Minibinder design against a halobacterial UspA-like protein

The starting design was an 89-residue minibinder, modelled with its first helix lying along a universal stress protein UspA-like protein from Halobacteria. All structures and outcomes here were computed rather than measured, so the effects on binding may be mistaken.

Target sequence, possibly one domain of the protein: MASTMGETDESVTIDEPDLAGEAPTEAGFGRVLVAVDGETPAAVGRVAIAEAARHGARVDALSIVRMTASVDGWDMLVERREDSAETALEAVEDVSVGTDVTVSKRLRYGDPAEEIARYAAHNDIDLVVIGEPTRTGLRRYLSPTSVTDRVRRASSVPVLTVPDD

Starting binder sequence: GERYFKADRVLRMANVKFEYELEAHLSVREQEELKDSALRKAAEAAIKERAAELAGPDGRISLDDMKRLNRFAEEKGREVVEEYKRRRR

Predicted starting complex, target first:
Amino acid sequence: MASTMGETDESVTIDEPDLAGEAPTEAGFGRVLVAVDGETPAAVGRVAIAEAARHGARVDALSIVRMTASVDGWDMLVERREDSAETALEAVEDVSVGTDVTVSKRLRYGDPAEEIARYAAHNDIDLVVIGEPTRTGLRRYLSPTSVTDRVRRASSVPVLTVPDD
Amino acid sequence: GERYFKADRVLRMANVKFEYELEAHLSVREQEELKDSALRKAAEAAIKERAAELAGPDGRISLDDMKRLNRFAEEKGREVVEEYKRRRR
Repeated sequence: MASTMGETDESVTIDEPDLAGEAPTEAGFGRVLVAVDGETPAAVGRVAIAEAARHGARVDALSIVRMTASVDGWDMLVERREDSAETALEAVEDVSVGTDVTVSKRLRYGDPAEEIARYAAHNDIDLVVIGEPTRTGLRRYLSPTSVTDRVRRASSVPVLTVPDD
Repeated sequence: GERYFKADRVLRMANVKFEYELEAHLSVREQEELKDSALRKAAEAAIKERAAELAGPDGRISLDDMKRLNRFAEEKGREVVEEYKRRRR
């Protein structure tokens, strides 16, 4: 009785096929951004590569060389940060060896939170992967706003934080 | 006093300035169309050549010339964007 009387309600099936056919699933979860520096644990890159593999996505590995707004502030500390940044990017790429995940290495200059948010907005990033703040003890509770917190506030896309282990 | 920096480091930053211009004005798909294109390669070669012109015999670039190279790279980025858009008309 209910099933036959539900034949017209089985036209609800018509609604379901329409929803199931929507292209959003084909547009996909395509690009993962992982932000790293010389202090970032290796686990951060491994998580980013694993997430990308799960979704058939590519990875943009980004490292921000911290410097003032003006190039006038360029000094040997900036150069050391640049070297550390390159090493961190290479470490992410090394994790991808033997996987089908494509990694593109990117270097940027400036404020980490601003540059991460800018990159994600301009490059169609679907997920941002970063490390948790590496502060210890009571200072974690009293510290100024971290890069991670600022990225979460500025980002219009999901942010995954990876514990330091 | 005037400071000098290795040309390869200065060039790296200039290339980032070039990339910022593309990112600011082109979609990801448009940037992918330019990847490995003759248009983009010519601009990158011009920036590299300019860095070599500014470098002294020791392969170093002054801070003032670093600023000049960054402005040149931004100009090359704008030129690539303008030419790309012109070709789409």

On binder helix 1, R9 and R12 faced an acidic target helix carrying E79, E82, D83 and E86. Binder M13 lay against target M67, V71, W74 and Y109, while V16, E19, Y20 and E23 gathered around target R108. At one end of the interface, binder R3, F5, M66 and K67 met the target's V71 to W74 stretch. At the other, binder V28 rested on target N123 and D124. A script chose the mutations, making each on the best design so far.

Candidate 1. Q31R gave a better predicted binder. On binder helix 2, Q31 had only grazed target H122 and N123. The longer arginine hydrogen-bonded to the H122 backbone and to N123, probably securing this edge of the interface. Binder V16 and E19 lost their contacts with target R108, but the gain apparently outweighed that, and Q31R was carried forward.

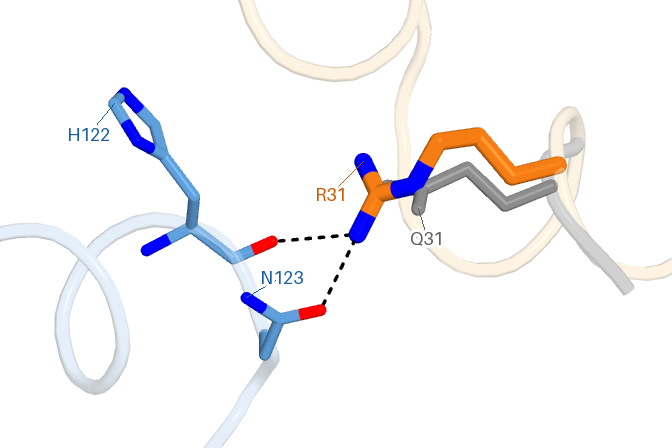
Q31R beside target H122 and N123, with the old side chain in gray, the new one in orange and target residues in blue. Dashes in these pictures mark polar contacts in a single prediction; the text follows the consensus of the predictions, so the two can differ.

Candidate 2. With R9N, predicted binding was reduced. Binder R9 had formed salt bridges with target E82 and D83 and a hydrogen bond to the E79 backbone. Asparagine touched E79 and hydrogen-bonded to E82, but a short, neutral side chain cannot form salt bridges, which likely explains the loss. New contacts from binder F5 and K6 did not compensate, and R9 stayed.

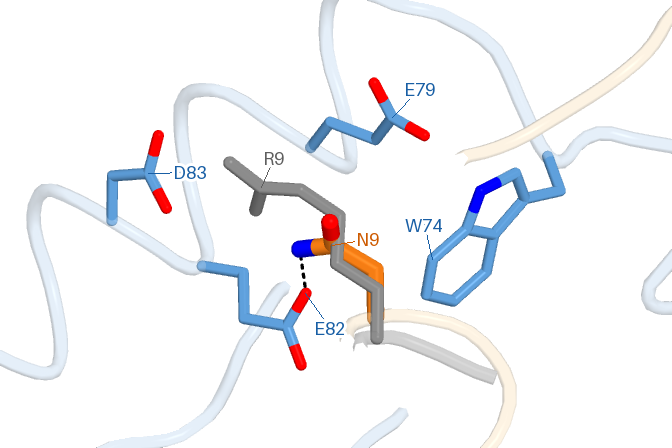
R9N with target W74, E79, E82 and D83.

Candidate 3. R9E made the modelled interaction much weaker. In place of arginine's salt bridges, glutamate put a negative charge close to target E79, E82 and D83. The binder shifted, and its R3 lost a hydrogen bond to the target W74 backbone. Repulsion on top of lost attraction would explain why this cost more than asparagine. The mutation was dropped.

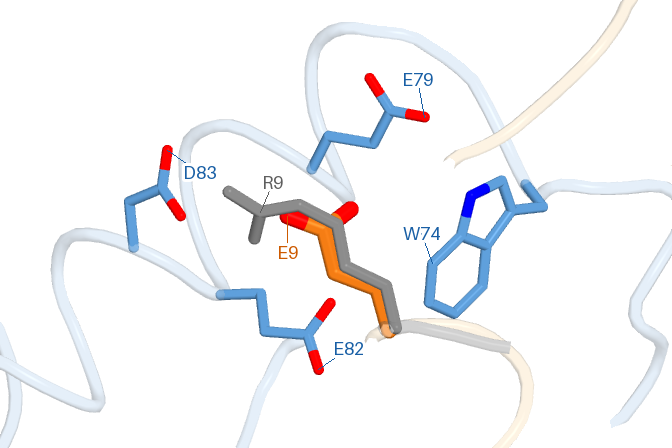
R9E with target W74, E79, E82 and D83, the old binder superposed on the new pose.

Candidate 4. M66Y produced a poorer predicted binder and was not kept. From binder helix 4, both methionine and tyrosine lay against target V71 and W74, so the contacts did not explain the result. A flexible methionine may simply fit this nonpolar surface better than a rigid ring.

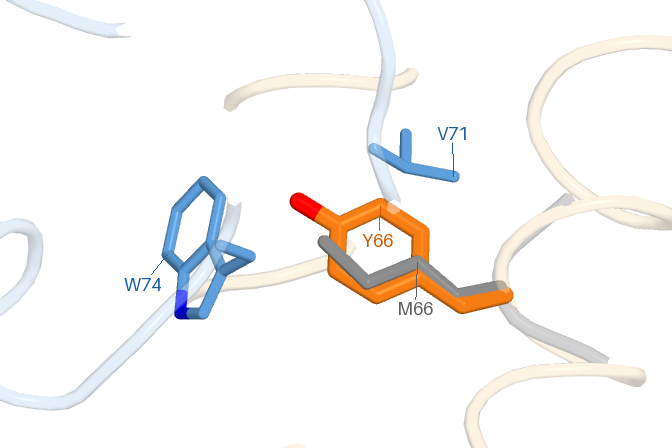
M66Y with target V71 and W74, the old binder superposed on the new pose.

Candidate 5. K67L left predicted binding essentially unchanged. Binder K67, also on helix 4, had touched target V71 and formed a salt bridge with D72, whereas leucine made no lasting contact. Binder R12 also lost its salt bridge to target E82, and binder M13 its contact with V71. These interactions seemed dispensable here, but with nothing gained, K67 was retained.

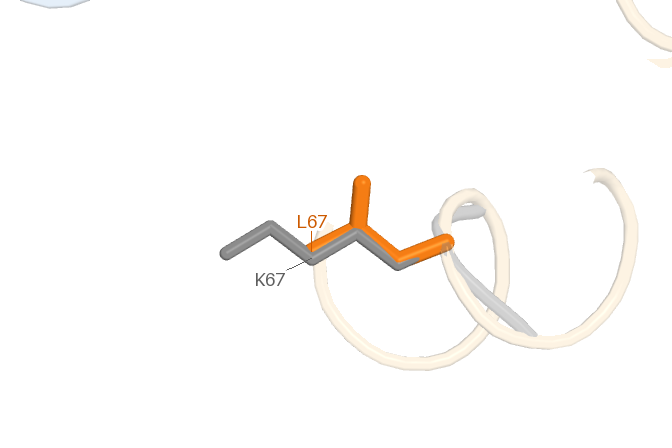
K67L, with the old binder superposed on the new pose and no target residue near enough to be drawn.

Candidate 6. After F5Y, the modelled interaction was about as strong as before. On the binder's first strand, tyrosine preserved phenylalanine's contact with target W74 and added a hydrogen bond to that residue's backbone. However, the binder moved and its R3 lost a hydrogen bond to the target D72 backbone. The gain and loss may have cancelled, and F5 stayed.

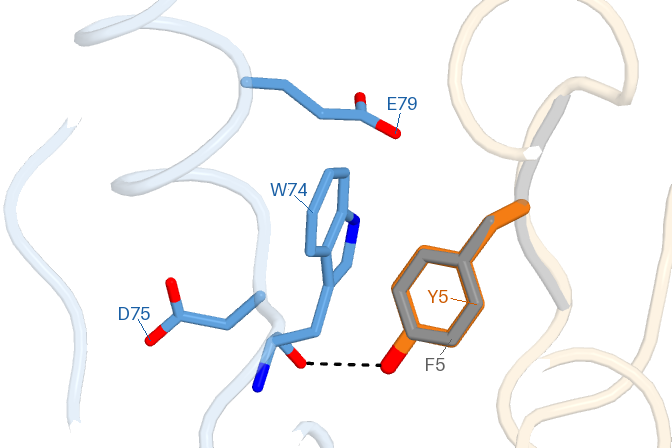
F5Y with target W74, D75 and E79, the old binder superposed on the new pose.

Candidate 7. E23Q was a far poorer predicted binder and was discarded. On binder helix 1, E23 had formed salt bridges with target R108 and R118 and rested against H122. The variant could not be placed reliably on the target, so its contacts were unknown. Glutamine is nearly the size of glutamate but neutral, which points to the negative charge as the important feature.

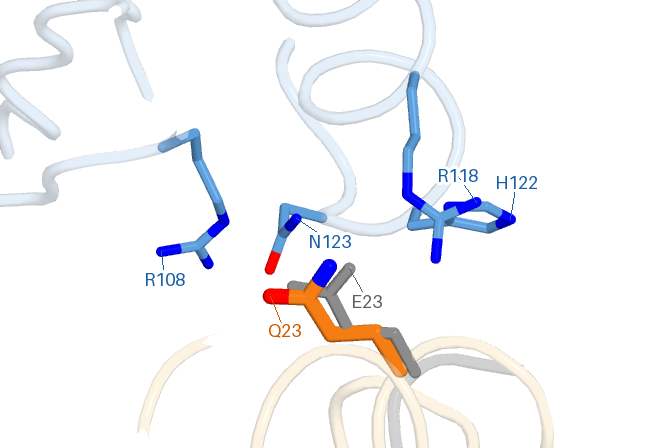
E23Q with target R108, R118, H122 and N123, the variant superposed on the earlier design's pose.

Candidate 8. R3G made no real difference to predicted binding. From a binder loop, R3 had hydrogen-bonded to the backbone of target D72 and W74, and glycine kept no regular contact. As the binder shifted, its K6 gained a backbone hydrogen bond with target E79 and its M13 left V71. The arginine's bonds thus appeared replaceable, though the mutation was not adopted.

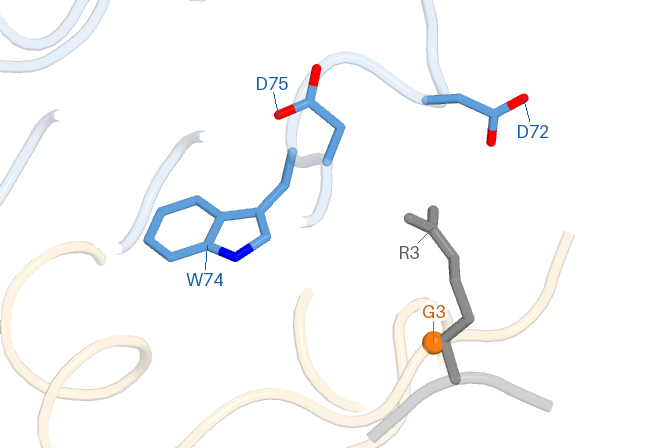
R3G with target D72, W74 and D75.

Candidate 9. The modelled interaction got weaker with R3V, which was set aside. Like glycine, valine gave up the hydrogen bonds to target D72 and W74, and the binder moved. Since glycine was tolerated, those lost bonds alone could not explain the drop. Branched valine may suit the loop less well, and it lacked the new K6 bond seen with glycine.

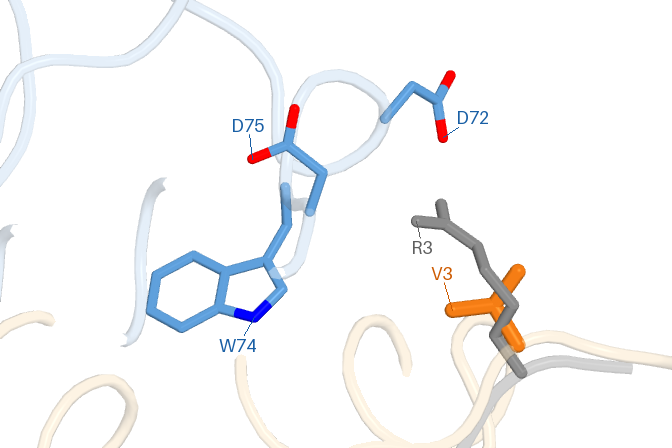
R3V with target D72, W74 and D75.

Candidate 10. Predicted binding was about the same with R9K. Lysine lost arginine's contacts with target E79 and its salt bridge to E82, but still touched E82 and paired with D83. In the shifted pose, binder F5 reached target D75 and binder K6 bonded to E79. Similar side contacts had not rescued asparagine, suggesting that the positive charge was what mattered. R9 remained in the best design so far.

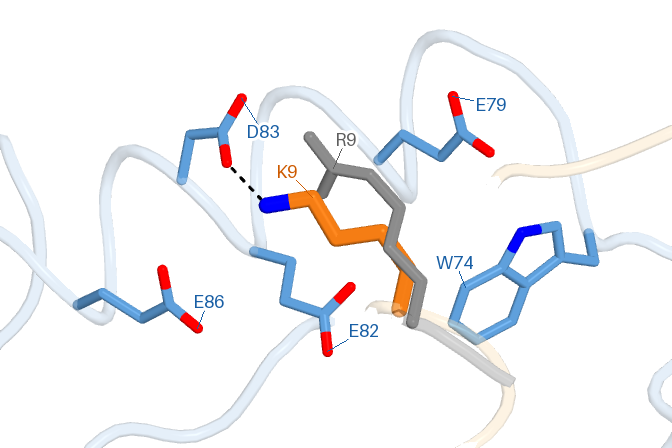
R9K with target W74, E79, E82, D83 and E86.

Candidate 11. R12F sharply reduced predicted binding. Binder R12, on helix 1, had formed salt bridges with target E82 and E86 while leaning on L107. Phenylalanine touched L107 and Y109 but lost both charge pairs. The binder shifted, and its M13 came away from target V71. Nonpolar contact was apparently a poor exchange for pairing with the acidic helix, and R12 stayed.

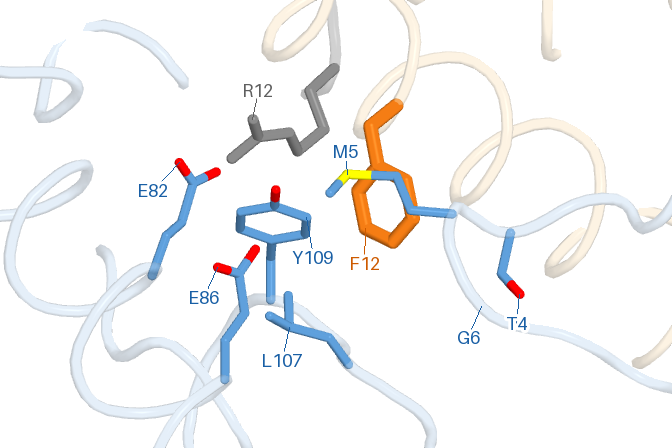
R12F with target T4, M5, G6, E82, E86, L107 and Y109.

Candidate 12. R12Y gave a poorer predicted binder and was also dropped. Tyrosine lost the same salt bridges, instead touching target M5 and L107 and hydrogen-bonding to the L107 backbone. The pose changed, and binder R9 no longer lay against target E79. The hydrogen bond may explain why tyrosine cost less than phenylalanine, but neither ring made up for the arginine.

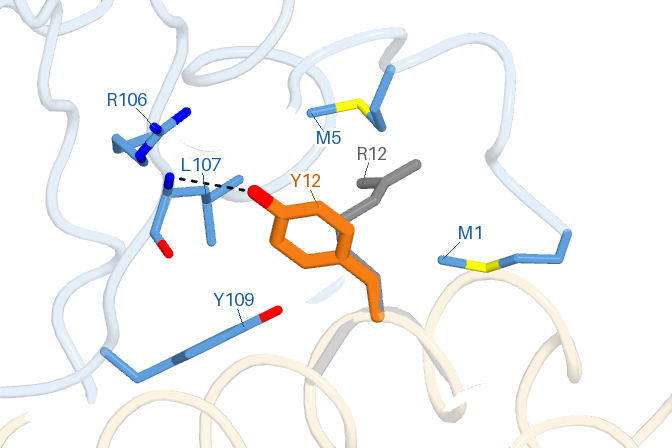
R12Y with target M1, M5, R106, L107 and Y109, the old binder superposed on the new pose.

Candidate 13. M13F strengthened the modelled interaction. In the middle of the interface, phenylalanine met the same target residues as methionine: M67, V71, W74 and Y109. The contacts therefore gave no direct explanation, though a broad, rigid ring plausibly filled this hydrophobic, partly aromatic pocket more snugly. Binder R12 lost its salt bridge to target E82, yet Q31R/M13F became the best design so far.

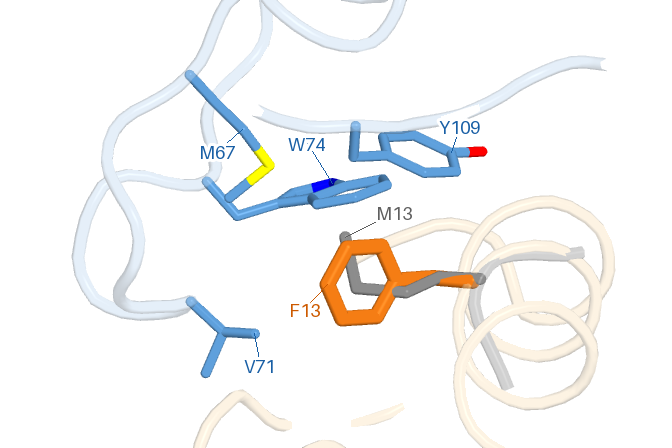
M13F with target M67, V71, W74 and Y109.

Candidate 14. With Y20Q, predicted binding was improved. On binder helix 1, Y20 had lain against target R108 and R118 and hydrogen-bonded to E115. Glutamine kept the R108 contact and the E115 bond but no longer touched R118, and binder R12 regained its salt bridge to target E82. A slimmer polar side chain may sit more easily among these charged residues. Y20Q was carried forward alongside Q31R/M13F.

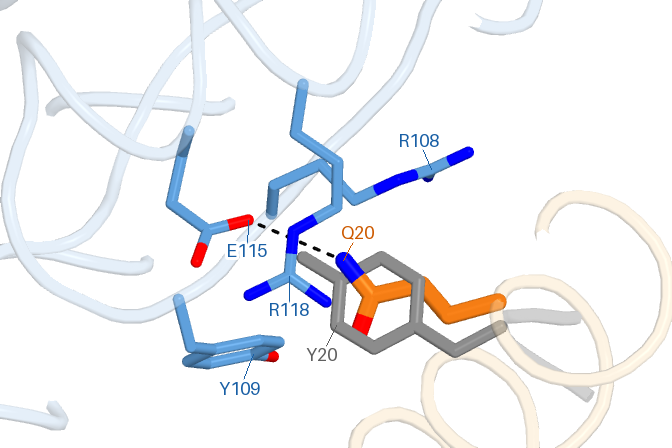
Y20Q with target R108, Y109, E115 and R118.

Candidate 15. R9H weakened the modelled interaction and was not kept. Histidine touched target E79 and E82 and hydrogen-bonded to E82, but lost arginine's salt bridges to E82 and D83 and its bond to the E79 backbone. Histidine is mostly uncharged at neutral pH, and its resemblance to asparagine here again suggested a need for positive charge.

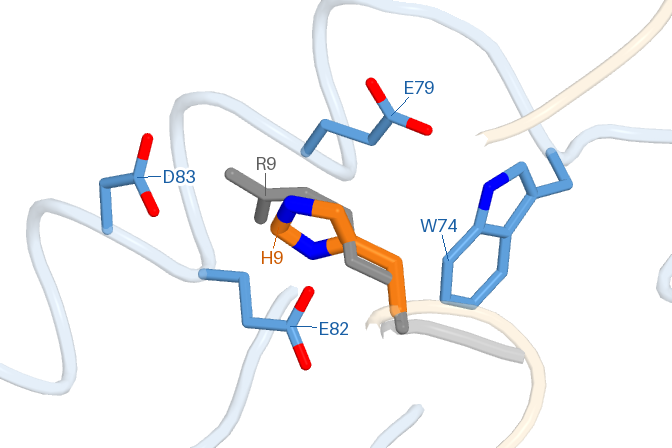
R9H with target W74, E79, E82 and D83.

Candidate 16. K6E was neither a better nor a poorer predicted binder. On the binder's first strand, K6 had only brushed target E79, and glutamate made no persistent contact, while binder R12 settled against target E82. Position 6 was probably too peripheral for the charge reversal to matter as it had at position 9. K6 was retained.

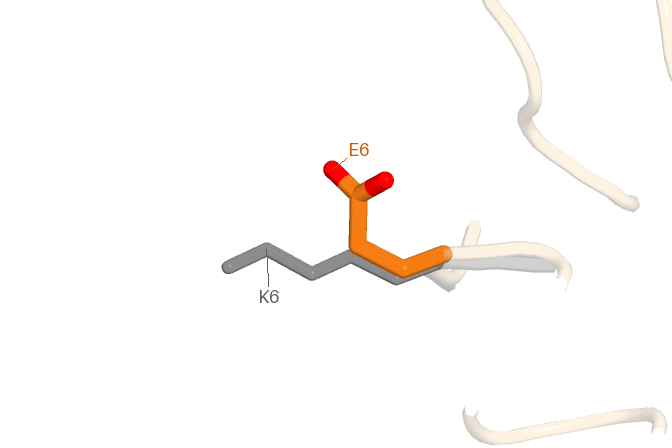
K6E, with no target residue near enough to be drawn.

Candidate 17. Predicted binding fell steeply with V16A, and the mutation was discarded. Valine and alanine at this helix 1 position both touched target Y109, so no lost partner explained the size of the drop. Removing valine's methyl groups may have left a gap against the target's strand.

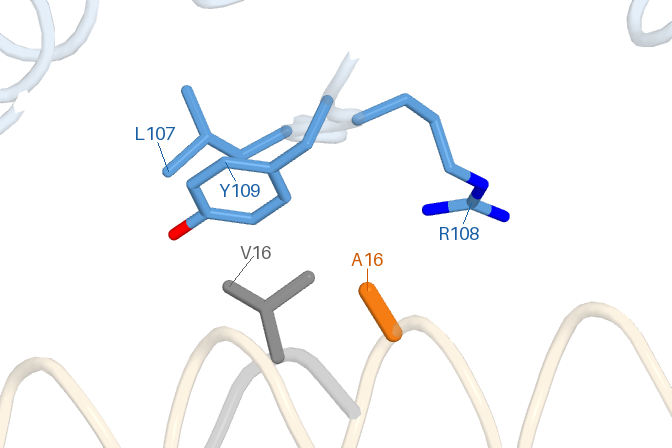
V16A with target L107, R108 and Y109.

Candidate 18. E23D was a poorer predicted binder, so E23 stayed. Aspartate kept glutamate's salt bridge with target R108 and its contact with H122, and binder E19 regained a salt bridge to R108. The contacts did not account for the loss, though the shorter side chain may have paired with less favorable geometry. The cost was smaller than with glutamine, consistent with charge mattering most and reach second.

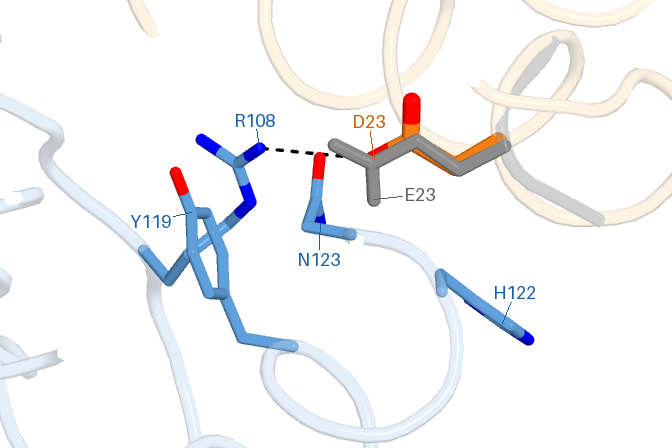
E23D with target R108, Y119, H122 and N123.

The best design overall was candidate 14, carrying Q31R/M13F/Y20Q. It was a far better predicted binder than the starting design, and its interface was modelled with confidence.

Final binder sequence: GERYFKADRVLRFANVKFEQELEAHLSVREREELKDSALRKAAEAAIKERAAELAGPDGRISLDDMKRLNRFAEEKGREVVEEYKRRRR

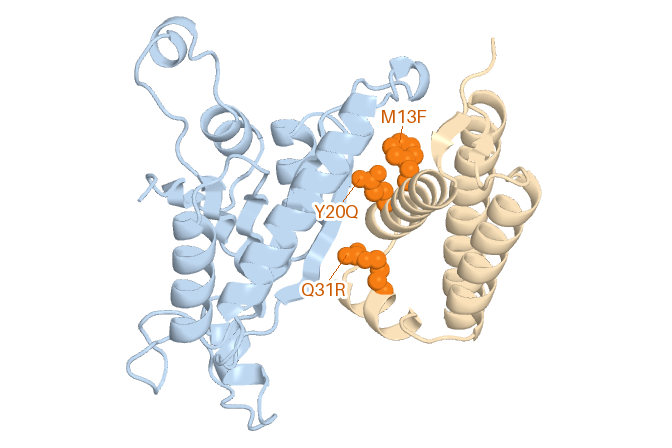
The whole final complex, with the target in pale blue, the binder in pale orange and the side chains that differ from the start as orange spheres.

Against this target, the predictions favored a binder helix with a hydrophobic middle flanked by opposite charges. In the middle, they preferred phenylalanine at binder position 13, against target M67, V71, W74 and Y109, and valine over alanine at 16, against Y109. Facing the target's acidic helix, they favored arginine or lysine at 9 and arginine at 12. On the other side, they favored glutamate at 23 to pair with target R108, glutamine over tyrosine at 20 beside target E115, and arginine at 31 to reach target H122 and N123.

The changes to avoid, by the same predictions, were neutral or especially acidic residues at binder position 9, aromatic rings at 12, a smaller side chain at 16, and a neutral or shorter one at 23. Tyrosine at 66 and valine at 3 were also disfavored. Binder positions 5, 6 and 67 tolerated the mutations tried, as position 3 did glycine, but none of these improved predicted binding.